# Changing a minibinder against a putative pterin-4-alpha-carbinolamine dehydratase

The target was a putative pterin-4-alpha-carbinolamine dehydratase from unclassified Cyanobacteriota.

Target sequence: MADPSTPTAPMTPMTPMSREAVASALEALPDWQLDTSQGADALTRTTTFATFLTAIAFVNALAHAAERQDHHPDIAIRYHRVTLRYWTHRAKGVTALDFKGAQEAEGLIDAFQKRGLQPPE

Starting binder sequence: SLPTLPEALARFESLAMRMPGVINWNLTIKGNELTARGYREGDDPDGEPALVQRIRYRFRRRR

Here is the predicted structure of the unmutated complex.
């Protein structure tokens, strides 16, 4: 195994994690679920915010984080309810990038639910 | 030139603030598109909310 802090990215298509590996890793993310219903497996979480404007502020913060990570989730907002789906298109399933995204989203969800209307800066 | 996702969201927010009578927004960000549907209370007491606004923006990723 090469240096674990320096990922090596081959030119071949990425391989998705098995459902068993996803289930094991999801033990660290109890508010997230494996969604197998949409053709490709995905990590999903649905949560609510106090208002539509708070939900949008959260999604703005998440969009900036996704730009830095070069990895975007699918996002659905229904009024103040937000559903996130992390999956890797090239892998047609879940990879470590999706878990990293979900962990980042966890921090943002907590900040916007516990401290109200302003993202931490 | 196409906006980034944050820029597309800002455009949506600006428009949404100007839409009187919309009680609910459904917004989907998938692939390279942001779509939004705005709904108002329907006229039929048993009916579905009425779709009154549709918005679609394409956006670019960094790569």
């Amino acid at each position: 195994m090469a240096d674990p802090s320096t990922p090596t990215a081959p030119m071949t298509p990425m391989t998705p994690m098995s459902r068993e590996a996803v289930a094991s890793a999801l033990e660290a993310l109890p508010d997230w679920q494996l969604d197998t219903s949409q053709g490709a497996d995905a990590l999903t979480r649905t949560t609510t915010f106090a208002t539509f404007l708070t939900a949008i502020a959260f999604v703005n913060a998440l969009a900036h984080a996704a730009e830095r990570q070069d990895h975007h989730p699918d996002i659905a907002i229904r009024y103040h309810r937000v559903t996130l789906r992390y999956w890797t298109h090239r892998a047609k399933g879940v990879t470590a990038l999706d878990f990293k995204g979900a962990q980042e989203a966890e921090g943002l969800i907590d900040a916007f639910q516990k401290r109200g209307l302003q993202p931490p800066e | 030139s196409l906006p980034t996702l944050p820029e597309a969201l800002a455009r949506f927010e600006s428009l949404a603030m100007r839409m009187p009578g919309v009680i609910n927004w459904n917004l989907t960000i998938k692939g390279n598109e942001l779509t939004a549907r705005g709904y108002r209370e329907g006229d039929d007491p048993d009916g579905e909310p009425a779709l009154v606004q549709r918005i679609r923006y394409r956006f670019r990723r960094r790569r």

All structures and outcomes described here were computed predictions, and none was measured in a laboratory.

## Trial 1: W25→F + N26→D

Making W25→F + N26→D in the binder's first strand left the prediction about level with the starting design, which remained the current lead. Phenylalanine preserved tryptophan's packing against target F52 and its backbone hydrogen bond with target Y79. Aspartate only grazed target I77, R78 and Y79, whereas asparagine had rested against R78. Binder R37 also came near the similarly charged target R78.

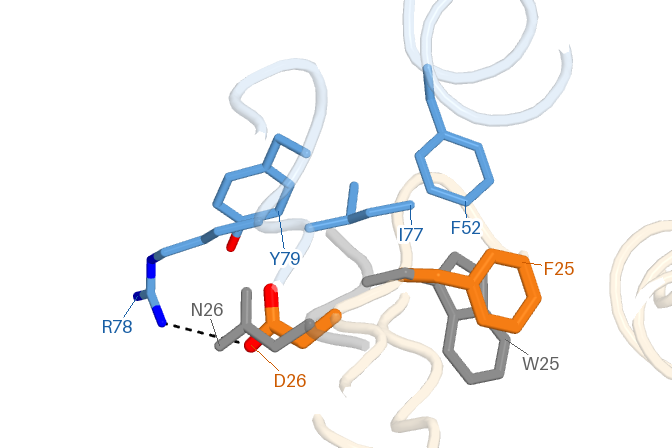
W25→F + N26→D beside target F52, I77, R78 and Y79, with old side chains in gray, new ones in orange and target residues in blue. In every panel, a dashed line is a polar contact in that particular model; some don't hold up in repeat predictions, and the text doesn't count them.

## Trial 2: N26→D + T28→D

With N26→D + T28→D, the modelled interface improved greatly. Threonine at strand position 28 had only brushed target I75 and A76, but aspartate formed a salt bridge with target R78. Binder D26 lay against that same arginine, and binder L27 gained a backbone hydrogen bond to it, although binder R37 again brought a positive charge close.

The new charge pairing was a plausible source of the gain, though neither change was tested alone. Both were carried forward in the current lead.

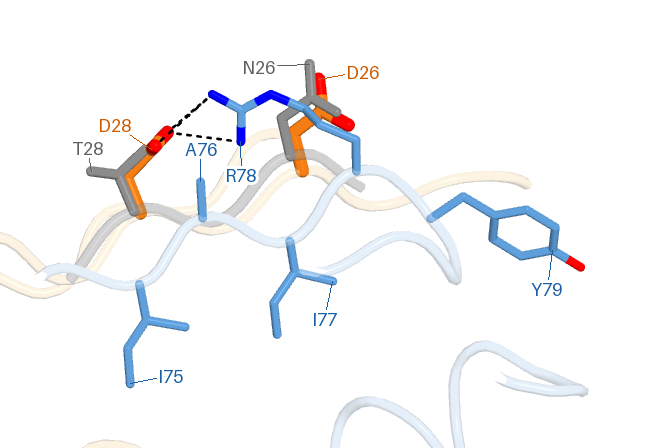
N26→D + T28→D alongside target residues I75 through Y79.

## Trial 3: P6→Y + F12→E

The helix changes P6→Y + F12→E came out far behind in the prediction. Proline had sat against target A63, H64 and E67, and phenylalanine against target F52. The variant could not be placed reliably, so its contacts were unknown. A bulky tyrosine may have crowded the target helix, or a charged glutamate may have suited the aromatic F52 poorly.

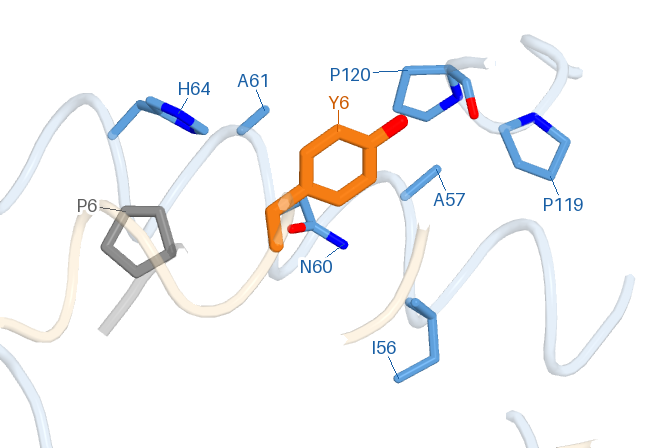
P6→Y laid onto the earlier design's pose, near target I56, A57, N60, A61 and H64.

## Trial 4: E13→Q + D28→N

Together, E13→Q + D28→N were predicted to impair binding. In the binder's helix, glutamine kept glutamate's packing against target I56 and its hydrogen bond to target N60. On the strand, asparagine lost the salt bridge to target R78 and only skimmed target I75 and A76. Binder L27 also lost its backbone hydrogen bond to R78. Both changes replaced an acid with a neutral amide, but the contacts suggested that the charge mattered more at position 28.

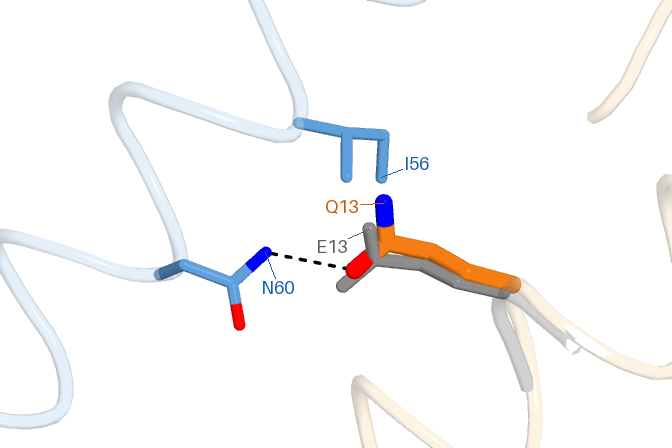
E13→Q with target I56 and N60.

## Trial 5: L27→I + D28→T

The modelled interface deteriorated with L27→I + D28→T. Isoleucine retained the packing and backbone pairing with target I77 and reached target F52, but lacked leucine's backbone hydrogen bond to target R78. Threonine gave up the salt bridge and scarcely met target I75. Losing these links to R78 probably outweighed any relief from binder R37 no longer lying near it.

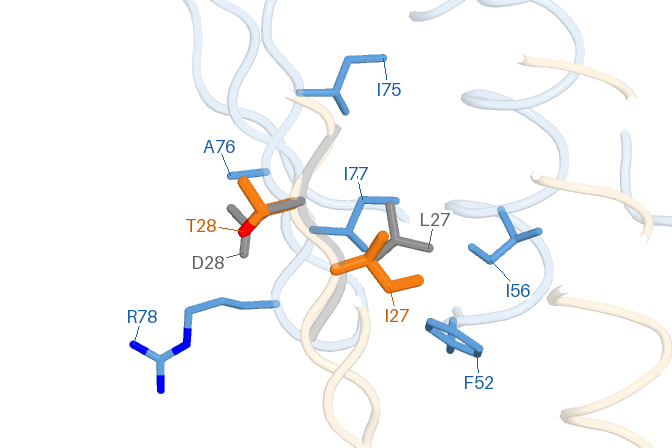
L27→I + D28→T among target F52, I56 and I75 through R78.

## Trial 6: T4→M + D28→N

The variant T4→M + D28→N fell behind the current lead in the prediction. Methionine, in a binder loop, made fuller contact with target E67 than threonine had. Asparagine hydrogen-bonded to target R78 in place of the salt bridge, suggesting that a neutral partner was a poor substitute for an acid. Binder R37 moved away from target R78, but binder R63 approached target R90, a possible new repulsion that complicated this reading.

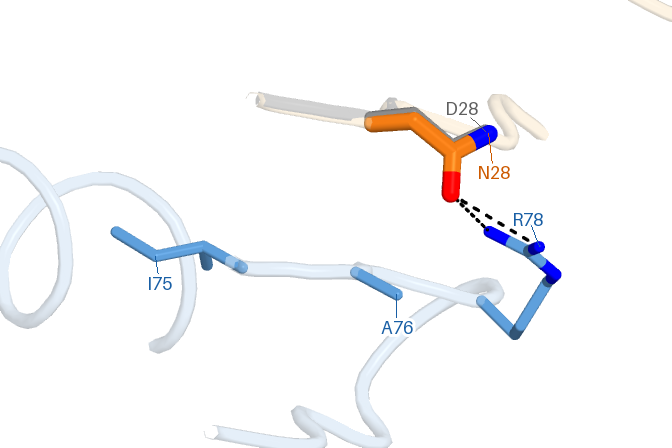
D28→N near target I75, A76 and R78.

## Trial 7: L5→K + L27→Y

L5→K + L27→Y was predicted to impair binding severely. Binder L5, in the helix, had lain against target A63 and H72, while binder L27 had packed and paired with target I77. No dependable arrangement of the complex emerged for the variant. Burying lysine's charge or fitting tyrosine's large, polar-tipped ring into a leucine site could each have been costly.

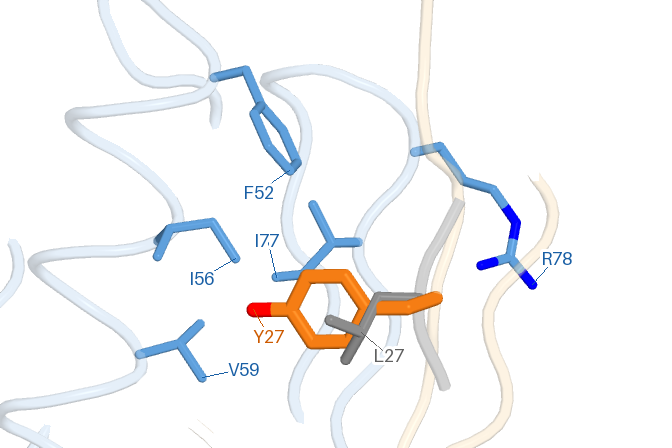
L27→Y laid onto the earlier design's pose, among target F52, I56, V59, I77 and R78.

## Trial 8: N24→G

N24→G made little difference to the prediction and was not kept. Asparagine, in the binder's first strand, had leaned against target Y79, whereas glycine, lacking a side chain, held no consistent contact with the target. The asparagine contact therefore appeared to contribute little.

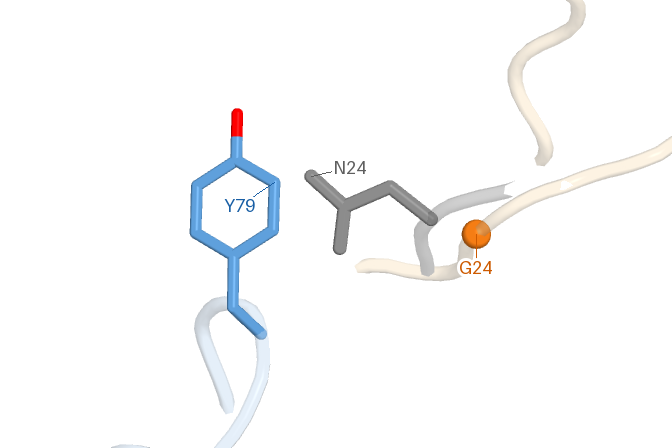
N24→G beside target Y79.

## Trial 9: N24→R

N24→R was predicted to improve binding and became part of the current lead. Arginine lay against target Y79, as asparagine had, but its long, positively charged side chain is well suited to the face of an aromatic ring.

Further along the strand, binder D26 gained a hydrogen bond to the backbone of target Y79, and binder L27 gained packing against target F52 and I56. Binder L5 lost its contact with target H72. The benefit may thus have come partly from a better seating of the whole strand.

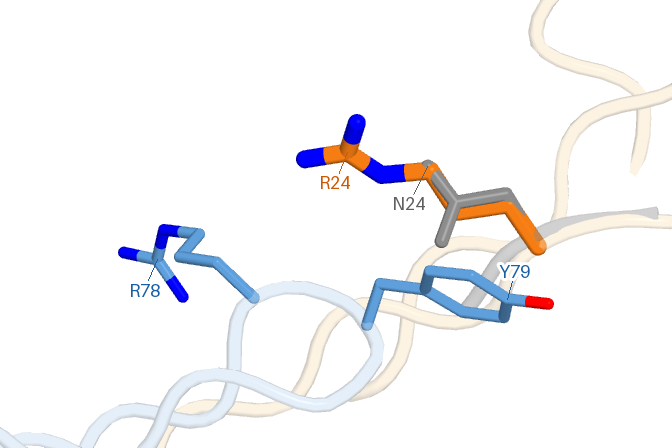
N24→R with target R78 and Y79.

## Trial 10: K30→R

After K30→R, the modelled interface was about as good as before, and lysine stayed. Both side chains at this strand position rested against target D74. Exchanging one long, positive residue for another apparently offered the acidic neighbor nothing new.

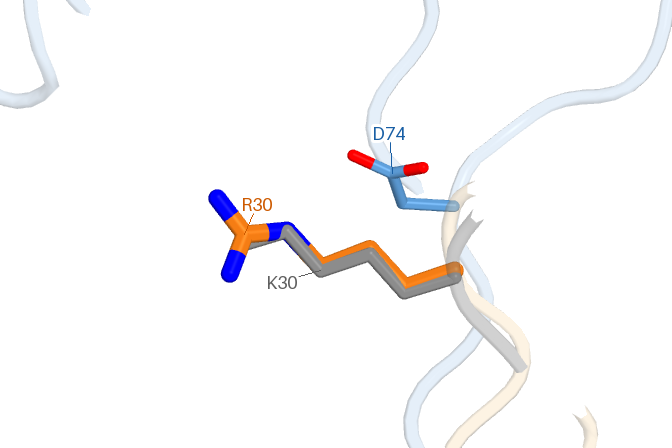
K30→R next to target D74.

## Trial 11: E13→S

E13→S finished roughly even with the current lead in the prediction and was not adopted. The short serine lost glutamate's hydrogen bond to target N60 and hardly reached target I56. These helix contacts seemed dispensable, perhaps because a hydrogen bond gains little where water can supply an alternative.

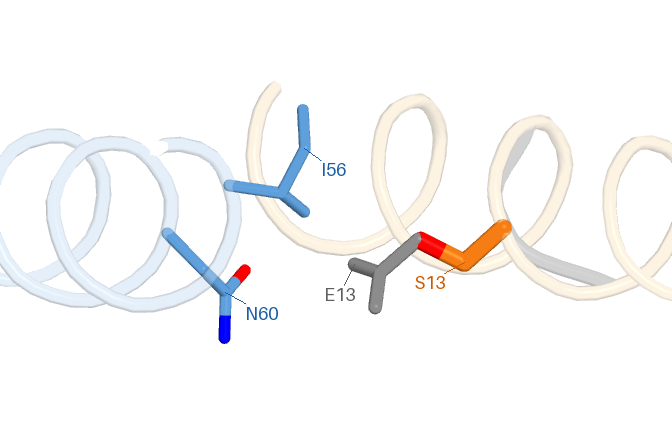
E13→S opposite target I56 and N60.

## Trial 12: L27→F + K30→S

With L27→F + K30→S, the modelled interface deteriorated sharply. The contacts did not explain the loss. Phenylalanine kept leucine's packing against target F52, I56 and I77 along with its backbone hydrogen bonds. Serine hydrogen-bonded to target D74, where lysine had packed, and binder M17 gained contact with target F52. Strain from the larger ring or loss of positive charge near D74 was possible, but the trial could not separate them.

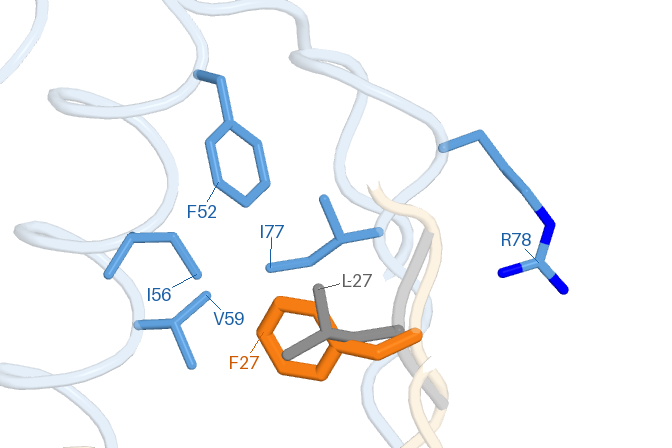
L27→F among target F52, I56, V59, I77 and R78.

## Trial 13: R24→N + W25→F

The pair R24→N + W25→F came out far behind in the prediction. Asparagine still touched target Y79 and phenylalanine still touched target F52, but binder positions 25 and 26 lost their hydrogen bonds to the Y79 backbone. Binder L27 also withdrew from target F52 and I56.

Much of this reversed the gains of trial 9. The size of the drop suggested an added cost from phenylalanine, although it had been tolerated in the different sequence of trial 1.

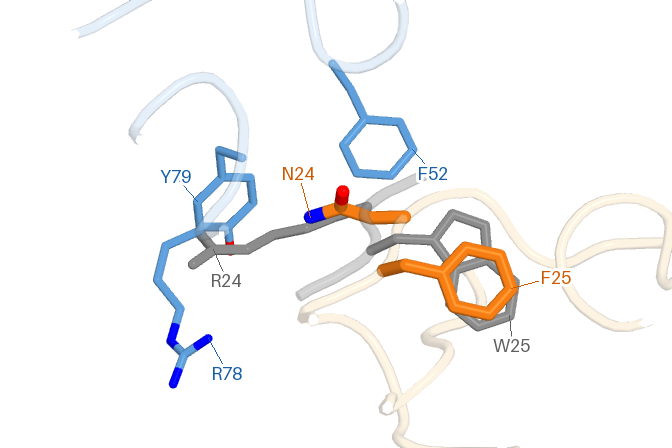
R24→N + W25→F with target F52, R78 and Y79.

## Trial 14: E13→Y

Predicted binding was essentially unchanged by E13→Y, so glutamate remained. Tyrosine settled against target L53 instead of I56 and N60, and binder L9 also lost contact with target N60. As with serine, giving up the hydrogen bond from this helix position carried no evident net cost.

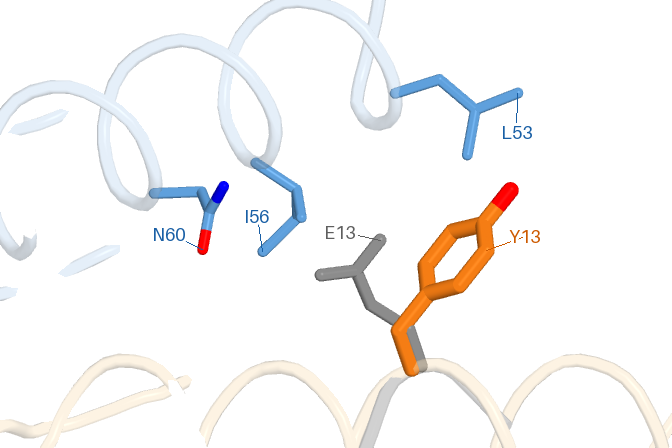
E13→Y near target L53, I56 and N60.

## Trial 15: R24→D

R24→D was predicted to impair binding. The short, negative aspartate made only glancing contact with target Y79. Binder D26 lost its hydrogen bond to that residue's backbone, and binder L27 lost its packing against target F52 and I56. These were the contacts that had arrived with arginine, supporting the inference that it helped seat the strand.

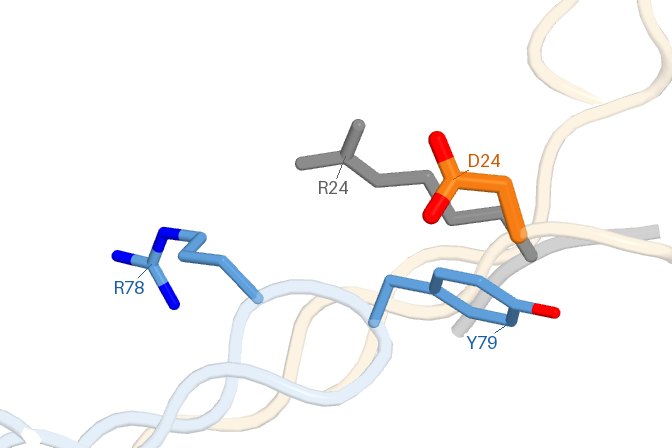
R24→D beside target R78 and Y79.

## Trial 16: L9→M + L27→I

The modelled interface held steady with L9→M + L27→I, and neither change was carried forward. On the helix, methionine kept leucine's contacts with target V59 and N60 and added target I56. On the strand, isoleucine lost I56 but retained target F52 and I77 and the backbone hydrogen bonds. Binder T4 also gained contact with target E67. One hydrophobic side chain may have covered the surface that the other vacated.

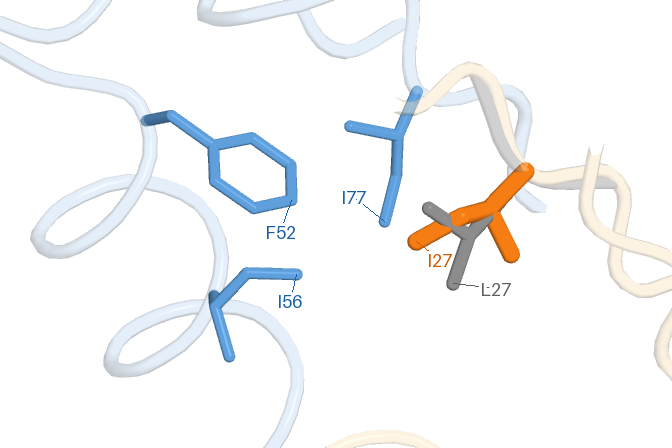
L27→I with target F52, I56 and I77.

## Trial 17: R61→Y

R61→Y came out neither ahead nor behind in the prediction, leaving the current lead in place. In this loop near the binder's C terminus, tyrosine lay against target H72, as arginine had. The contact seemed not to require a positive charge.

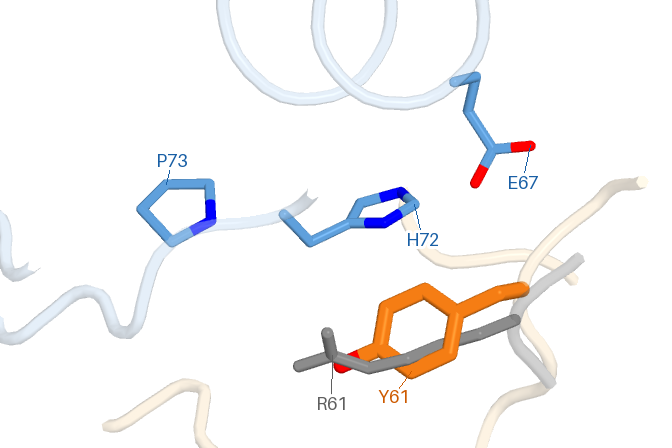
R61→Y near target E67, H72 and P73.

## Trial 18: R63→Q

R63→Q had no appreciable effect on predicted binding and was not retained. The binder's terminal arginine had made a backbone hydrogen bond to target D70, which glutamine only brushed. Chain ends are often mobile, which may explain why that bond counted for little.

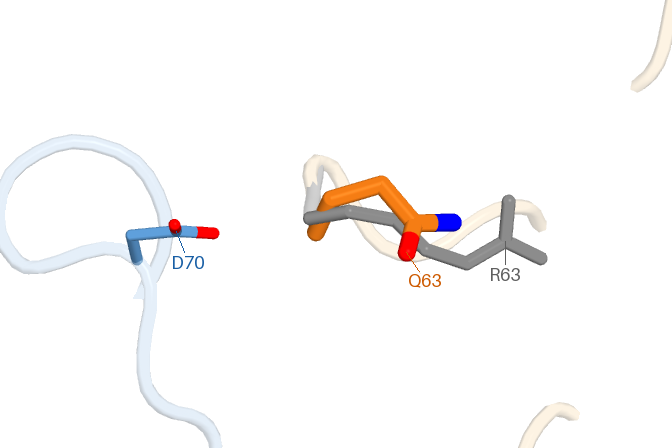
R63→Q beside target D70.

## The final design and what the target wants

The best design overall came from trial 9. It carried N24→R + N26→D + T28→D, had a confidently modelled interface and came out far ahead of the starting design in the prediction.

Final binder sequence: SLPTLPEALARFESLAMRMPGVIRWDLDIKGNELTARGYREGDDPDGEPALVQRIRYRFRRRR

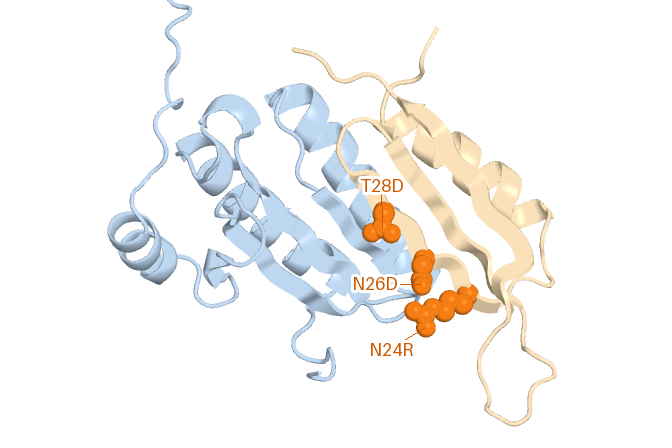
The whole final complex, with the target in pale blue, the binder in pale orange and side chains that differ from the start as orange spheres.

The predictions favored a binder strand whose backbone paired with target Y79, I77 and I75 through positions 25, 27 and 29. Along it, they favored arginine at 24 against target Y79, tryptophan at 25 against target F52, and aspartates at 26 and 28 beside target R78. Every variant that gave up the salt bridge from 28 fell behind, although each also carried another change. Position 27 appeared to suit a medium-sized aliphatic side chain facing target F52, I56 and I77.

On the binder's helix, nonpolar L5, P6, L9 and F12 covered the target's helical surface from F52 to E67. Binder positions 13, 61 and 63 tolerated the single changes tried, and position 30 accepted either lysine or arginine beside target D74.

The predictions argued against an acid at binder position 24 or a neutral residue at 28. They also warned against charges at 5 or 12 and aromatic rings at 6 or 27, though these were seen only in paired changes, so their individual costs remained uncertain.